# A nanobody against a PTS EIIB type-3 protein

The target is a PTS EIIB type-3 domain-containing protein from Bacillota, possibly a single domain of it.

Target sequence: MLNIVLLCQFGASTGMLAERIKTAAAKRGEEAIVNAYSFSRIRDVIDGADVILLGPQIRFQKAALEKEYADKGVPFTVIDTQAYGMLNGDRIYSDAKARIEEYNKG

Starting nanobody (VHH): QVKLQESGGGLVQPGESLTLSCAVSVRRLRNFVLGWYRQAPGKQREMVASISRDGSTNYLDSVKGRFTVSRDNTKNTVKLQMNSLKPEDTAIYYCNAASIFVESKYDYWGQGTQVTVSS

Structure prediction before any mutation:
């Protein structure tokens, strides 16, 4: 079961997005746990994550977080702004998988 | 580039044991289903053992109880312990790594290592 962690600036309304991403996985015969957190919680949640998705509002945090948590071996990607606003779970799930597969290759 | 490299093959007598090892050059081995396949001359390649992300295993019936597959996600290795070897086990053994994603249609193969059990 894939563990997808969404990090947001605050407790934003990401519950529907998390559900849309879970639905996108299920449509493909794949299972995902999708949970959203404030980005300040990253230390608590990164050890179990297969991918960290950053909300577009915190895109400027990516470089610093990647550097700080480089030893965890978990890929980061910023959610596409249009996909985020439209709650496009299919696009976001596809991008998450692509990032994981790209990361595995080096 | 993803590479798989088998080692540990060789020539043995019936009843002896071998340990095959496969080094898998990926950043996160946990994102793969790992397995061992074999191909004897004139036969189709067959799955011998597989090990999922959660450690669940599956074996070819003819090797159950004799072969054990294991994975080490920290060392990026998958191993096949082969006990009580028989001449019928003679084959080229291939390491395989497949995506955990159902929609992904790719996998990676090693070059193979020869196991020969004398008759």
């Amino acid at each position: 079961m894939l563990n997808i962690v969404l990090l947001c600036q605050f407790g934003a309304s990401t519950g529907m997005l998390a559900e849309r991403i879970k639905t996108a996985a299920a449509k493909r015969g794949e299972e995902a746990i999708v949970n959203a957190y404030s980005f300040s919680r990253i230390r608590d949640v990164i050890d179990g994550a297969d991918v960290i998705l950053l909300g577009p509002q915190i895109r400027f945090q990516k470089a610093a977080l990647e550097k700080e948590y480089a030893d965890k071996g978990v890929p980061f990607t910023v959610i596409d702004t249009q996909a985020y606003g439209m709650l496009n779970g299919d696009r976001i799930y596809s991008d998450a998988k692509a990032r994981i597969e790209e990361y595995n290759k080096g | 580039q993803v590479k798989l490299q088998e080692s540990g093959g060789g020539l043995v007598q019936p009843g002896e044991s071998l340990t095959l090892s496969c080094a898998v050059s990926v950043r996160r081995l946990r994102n793969f289903v790992l397995g061992w396949y074999r191909q004897a001359p004139g036969k189709q390649r067959e799955m011998v053992a597989s090990i999922s992300r959660d450690g669940s295993t599956n074996y070819l019936d003819s090797v159950k109880g004799r072969f054990t597959v294991s994975r080490d996600n920290t060392k990026n290795t998958v191993k096949l312990q082969m006990n009580s070897l028989k001449p019928e086990d003679t084959a080229i053994y291939y390491c395989n790594a497949a995506s955990i994603f159902v929609e992904s249609k790719y996998d990676y193969w090693g070059q193979g290592t020869q196991v020969t059990v004398s008759s």

Structures and effects on binding alike are computational judgments drawn from a modelled interface, not measurements. Numbering runs sequentially along each chain, and all substitutions are in the binder.

The starting design sits against the target's C-terminal helix and neighbouring loops. In the binder's CDR1, R27, R28, N31 and F32 gather around target N104, while binder R30 and CDR2's R53 form salt bridges with target D50. In CDR3, F101 rests against target L2, E30, K97, I100 and E101, and binder E103 pairs with target R28 and K97.

## Candidate 1

S104->H, in CDR3, is predicted to be neutral. Serine hydrogen-bonds to target E101, whereas histidine finds no lasting partner, so that bond appears dispensable here. The starting design remains the incumbent.

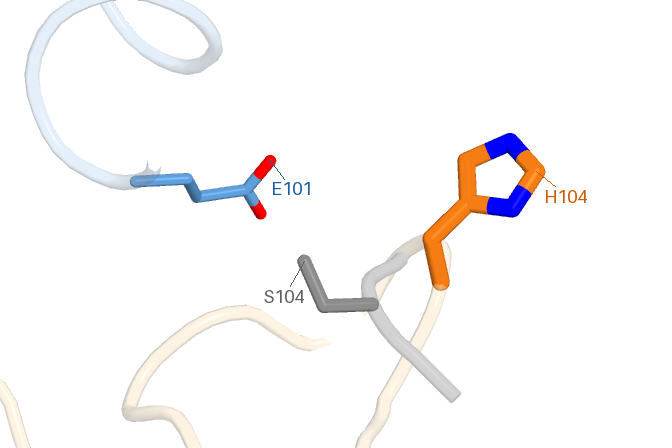
S104->H near target E101, with the old side chain gray, the new one orange and target residues blue. The close-ups each come from a single predicted structure, whose polar contacts are dashed; the discussion ignores those that don't recur across predictions.

## Candidate 2

V102->A, in CDR3, is predicted to weaken binding and is dropped. Valine lies against target E30 and hydrogen-bonds to it through its own backbone. With alanine the binder cannot be placed reliably, perhaps because a methyl group gives the loop too little support.

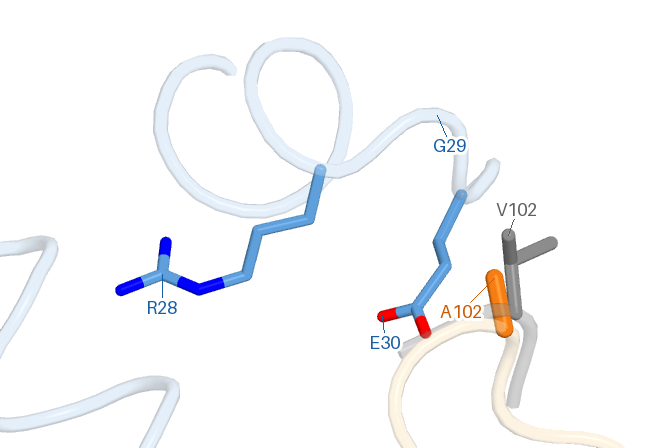
V102->A beside target R28, G29 and E30.

## Candidate 3

With S104->R, predicted affinity holds level and the incumbent stays. Despite its complementary charge, arginine makes no stable contact in place of serine's bond to target E101. Elsewhere, binder R27 gains a hydrogen bond to the target Y103 backbone.

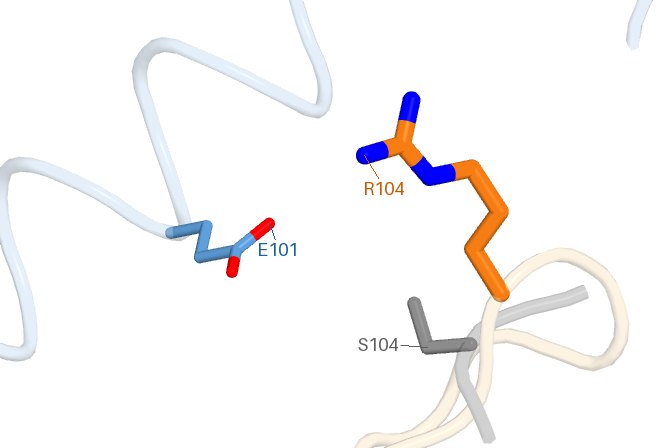
S104->R near target E101.

## Candidate 4

V26->S, in CDR1, is predicted to be harmful and is set aside. Valine only grazes target N104, while serine hydrogen-bonds to its backbone. Binder R27 and N31 also gain contacts, so the interface does not explain the decline.

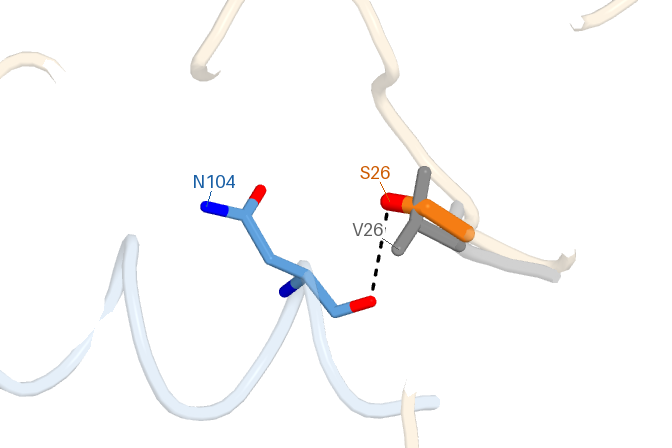
V26->S beside target N104.

## Candidate 5

N31->Y in CDR1, with V102->K and Y106->E in CDR3, is predicted to strengthen binding, giving a new incumbent.

Where asparagine hydrogen-bonds to target N104, the broader tyrosine lies across target L2, D50, I100 and N104 and bonds to D50. Lysine trades valine's contacts with target E30 for a hydrogen bond to the target R28 backbone. Glutamate replaces a marginal contact with target E101 by a salt bridge to target K105. Binder R27, R28 and F32 lose some packing. Added burial and charge pairing may both contribute, but no single substitution can be credited.

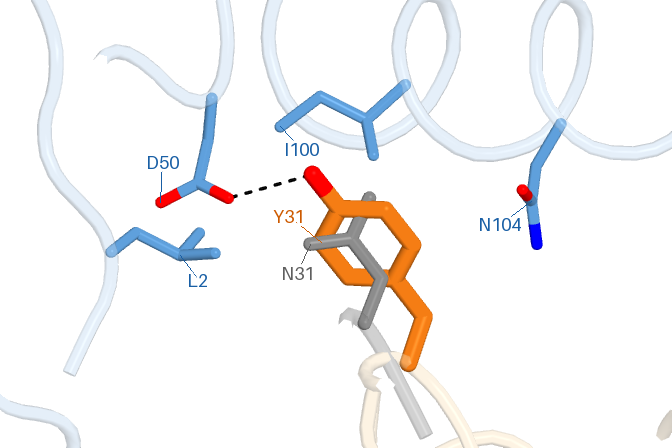
N31->Y among target L2, D50, I100 and N104.

## Candidate 6

Together, V26->A and R30->K in CDR1 and R53->F in CDR2 are predicted to be harmless, and the incumbent stays. Lysine preserves the salt bridge to target D50. Binder positions 26 and 53 merely brush the target before and after, which may explain the tolerance.

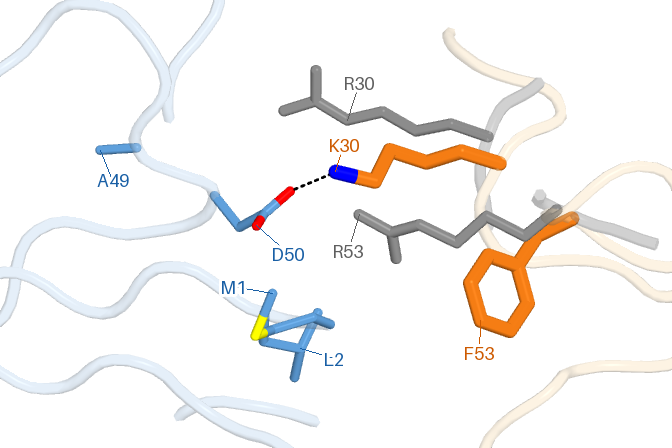
R30->K and R53->F near target M1, L2, A49 and D50.

## Candidate 7

S104->A lowers predicted affinity and is discarded. Alanine cannot keep the side-chain hydrogen bond to target E101, and binder E106 loses its salt bridge to target K105. Since histidine and arginine give up the same hydrogen bond harmlessly in the starting design, the lost bridge may matter more.

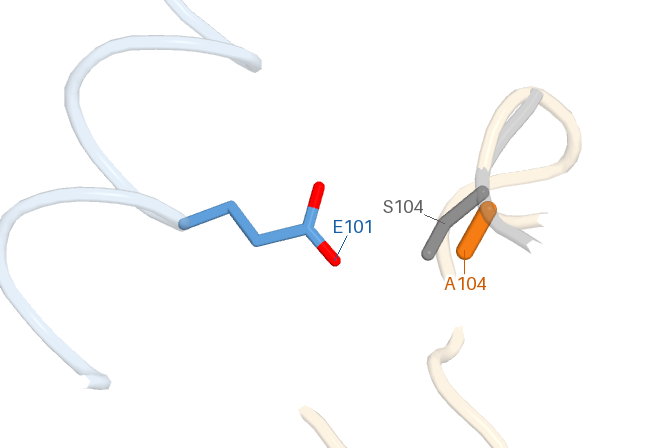
S104->A near target E101.

## Candidate 8

F101->V, in CDR3, is predicted to be deleterious and is not kept. Valine still meets target L2, K97, I100 and E101, but probably fills the space less fully than a phenyl ring. Nearby, binder S99 and K102 lose hydrogen bonds.

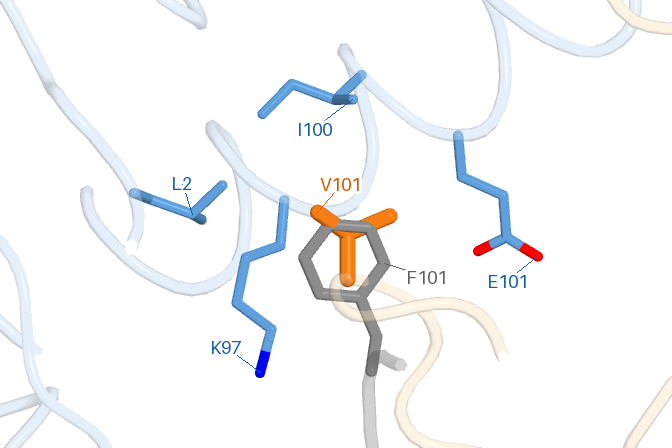
F101->V among target L2, K97, I100 and E101.

## Candidate 9

With D54->Y in CDR2 and E103->D in CDR3, predicted affinity rises, and both are carried forward. Binder position 54, previously unengaged, now hydrogen-bonds to the target M1 backbone. The shorter acid at 103 keeps the salt bridge to target K97, loses that to target R28 and remains near the like-charged target E30. The new anchor may help, although the substitutions are not tested separately.

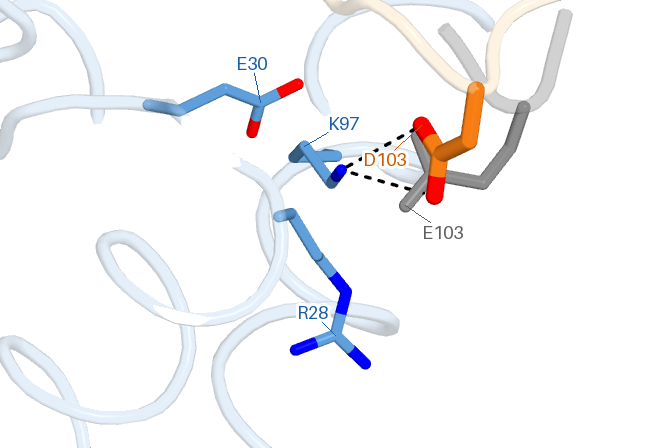
E103->D among target R28, E30 and K97.

## Candidate 10

R30->K is predicted to be beneficial and joins the incumbent. Either side chain pairs with target D50, so the gain may come from adjustments around it. Binder framework residue V2 now touches target K105, and binder Y31 gains packing against target L2, although binder R53 loses a salt bridge. Candidate 6 carries the same substitution without gain, so context seems to matter.

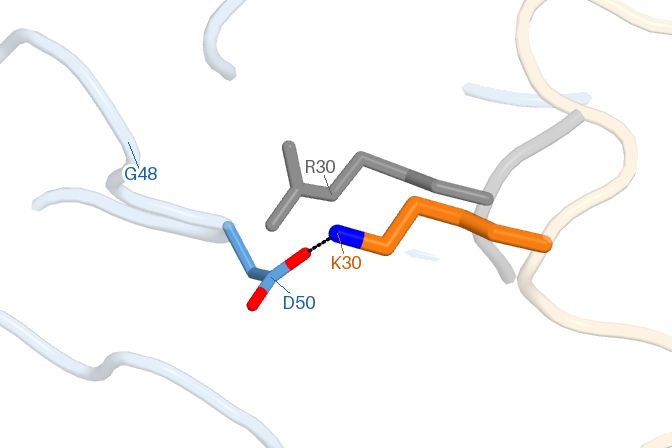
R30->K beside target G48 and D50.

## Candidate 11

S52->N, in CDR2, leaves predicted affinity about the same and is not adopted. Neither small polar residue engages the target consistently.

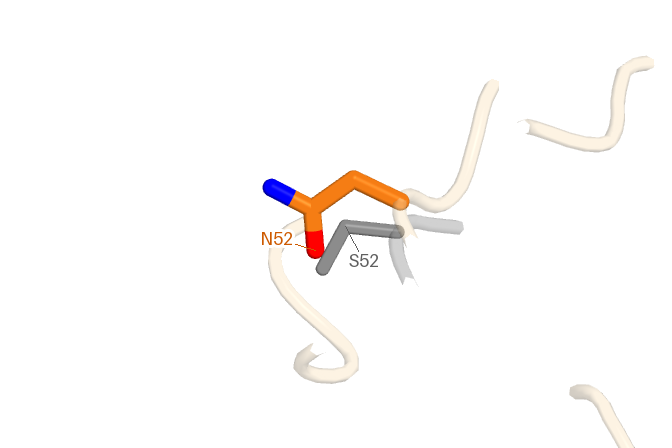
S52->N, with no target residue close enough to draw.

## Candidate 12

R27->K and F32->W, both in CDR1, are predicted to weaken binding greatly and are rejected. Lysine still lies against target Y103 and N104 but lacks arginine's hydrogen bond to the Y103 backbone. Tryptophan reaches target K105, where phenylalanine only skims target N104. Binder positions 27 and 28 also lose some backbone bonding to N104. A disturbed hydrogen-bond network is a plausible cause, and either substitution could be responsible.

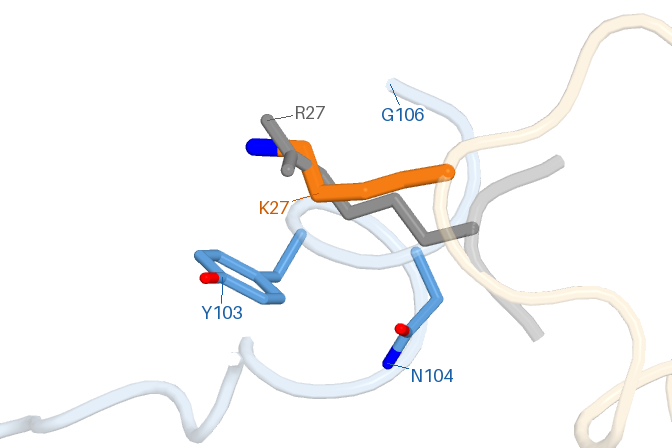
R27->K beside target Y103, N104 and G106.

## Candidate 13

Y54->H is predicted to be neutral, so tyrosine stays. Histidine gives up the hydrogen bond to the target M1 backbone without replacing it, which suggests that this bond alone does not explain candidate 9.

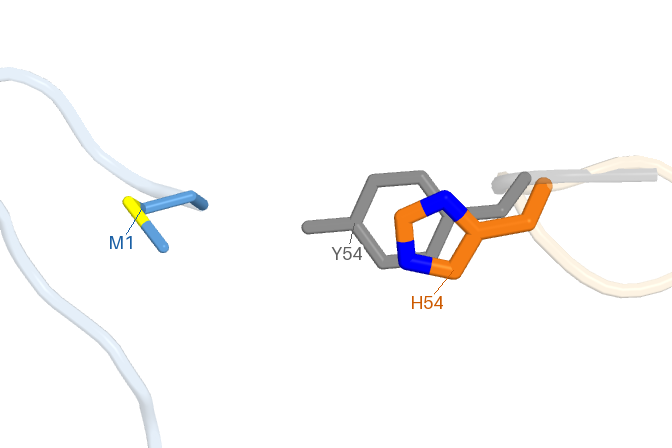
Y54->H near target M1.

## Candidate 14

With F101->L, predicted affinity falls sharply, and the incumbent stands. Leucine touches the same target residues as phenylalanine, but binder K102 loses its backbone hydrogen bond to target E30. As with valine, hydrophobicity seems insufficient, and the flat ring's shape may be what seats the loop.

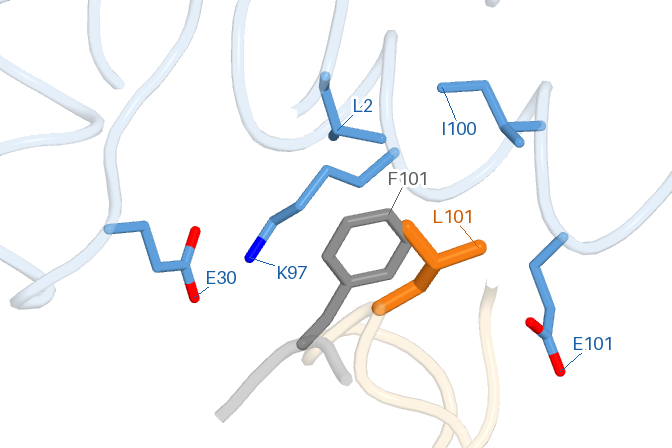
F101->L among target L2, E30, K97, I100 and E101.

## Candidate 15

The combination of V26->Y, R28->H and F101->W is predicted to be very harmful and is abandoned. In the incumbent, binder V26 is peripheral, R28 bonds to the backbone of target K72 and G73, and binder F101 occupies the patch around target I100. The candidate has no dependable modelled placement, so contacts cannot apportion the blame.

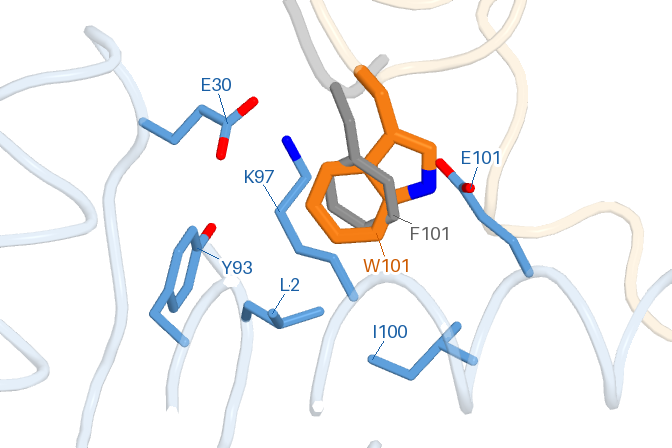
F101->W among target L2, E30, Y93, K97, I100 and E101.

## Candidate 16

F32->L is predicted to be helpful and is retained. Both side chains make only glancing contact with target N104, so the effect is probably indirect. A smaller residue may let the loops settle: binder V26 now rests on target N104 and binder R53 regains its salt bridge to target D50, though binder Y31 loses its packing against target L2.

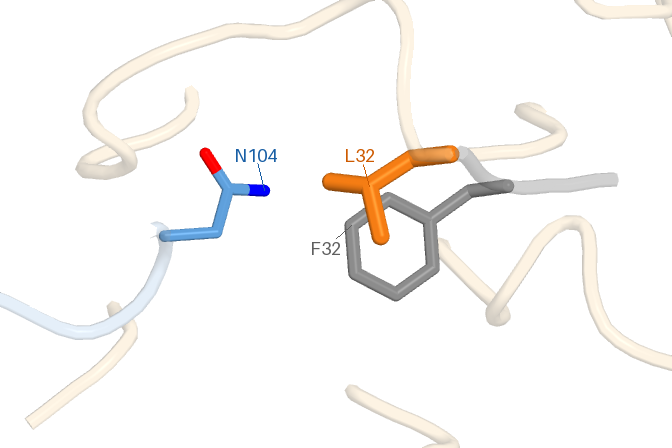
F32->L near target N104.

## Candidate 17

R27->G with S104->G decreases predicted affinity steeply, and neither is kept. Glycine at 27 retains the backbone bonds to target N104 but loses arginine's packing and its bond to target Y103. Glycine at 104 loses the bond to target E101. Either change could also loosen its loop, and their shares cannot be separated.

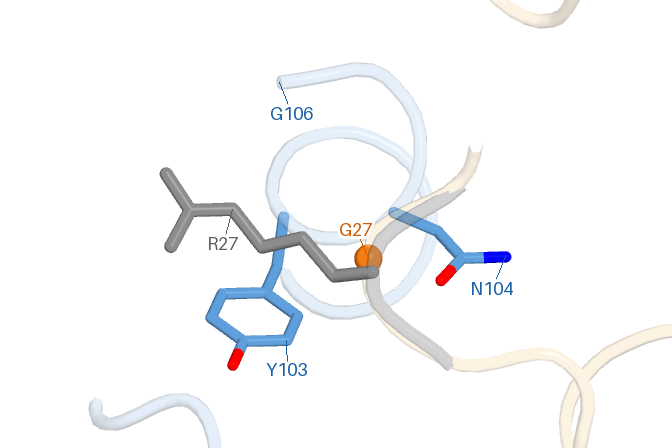
R27->G beside target Y103, N104 and G106.

## Candidate 18

S104->R, now on the current incumbent, is again predicted to be neutral and is not adopted. This time arginine replaces serine's hydrogen bond with packing and a salt bridge to target E101. Its closeness to the positive target K97, and a lost bridge between binder D103 and target R28, may cancel the benefit.

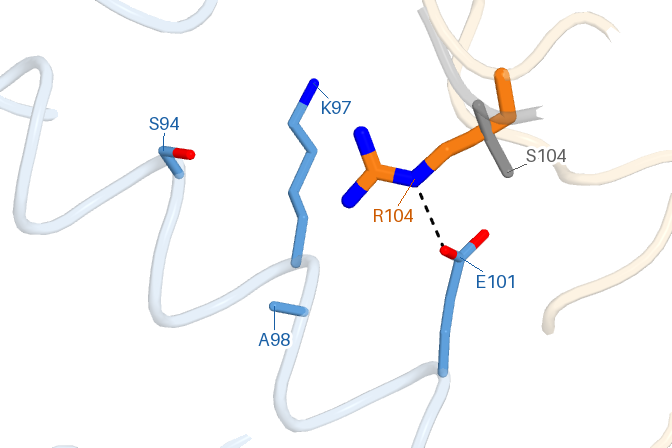
S104->R among target S94, K97, A98 and E101.

## Candidate 19

F101->R is predicted to be strongly deleterious and is rejected. Arginine forms a salt bridge with target E101 and lies along target K97 and A98, but leaves target L2, E30 and I100. An ion pair appears to be poor compensation for the ring's nonpolar packing.

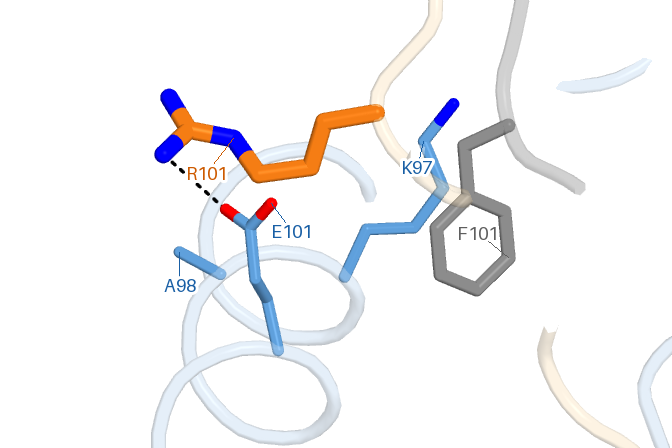
F101->R near target K97, A98 and E101, with the old binder laid onto the new pose.

## The resulting design

The best design is candidate 16, predicted to bind far more strongly than the start. It carries R30->K, N31->Y, F32->L, D54->Y, V102->K, E103->D and Y106->E.

Final sequence: QVKLQESGGGLVQPGESLTLSCAVSVRRLKYLVLGWYRQAPGKQREMVASISRYGSTNYLDSVKGRFTVSRDNTKNTVKLQMNSLKPEDTAIYYCNAASIFKDSKEDYWGQGTQVTVSS

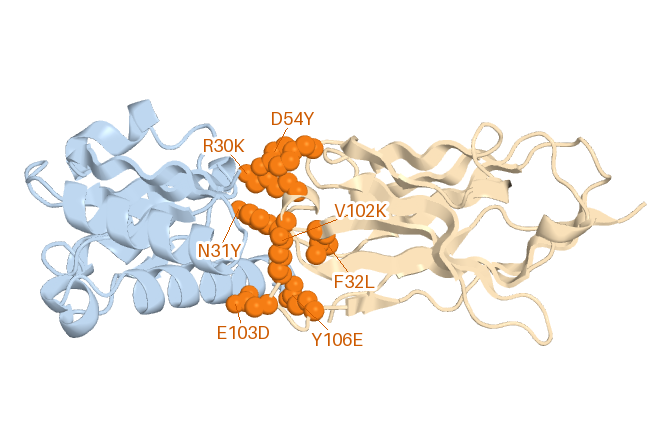
The final complex, with the target pale blue, the binder pale orange and side chains that differ from the start as orange spheres.

## What this target wants from a binder

The predictions most clearly favor phenylalanine at binder position 101, against target L2, K97 and I100. They also favor keeping binder R27 and R28, which bond to the target backbone at Y103 and at K72 and G73 respectively, although these arginines are replaced only in combinations.

Around these anchors, the favored binder has lysine at 30 facing target D50 and leucine at 32. Support for the rest comes from grouped substitutions: tyrosine at 31 spanning target D50, I100 and N104, lysine at 102 reaching the target backbone, and acids at 103 and 106 facing target K97 and K105. Binder position 54 accepts tyrosine or histidine, and 104 accepts serine, histidine or arginine.

In the binder, the predictions disfavor aliphatic or positively charged replacements at 101, alanine at 102 or 104, and serine at 26. An added hydrogen bond or salt bridge does not by itself ensure higher predicted affinity.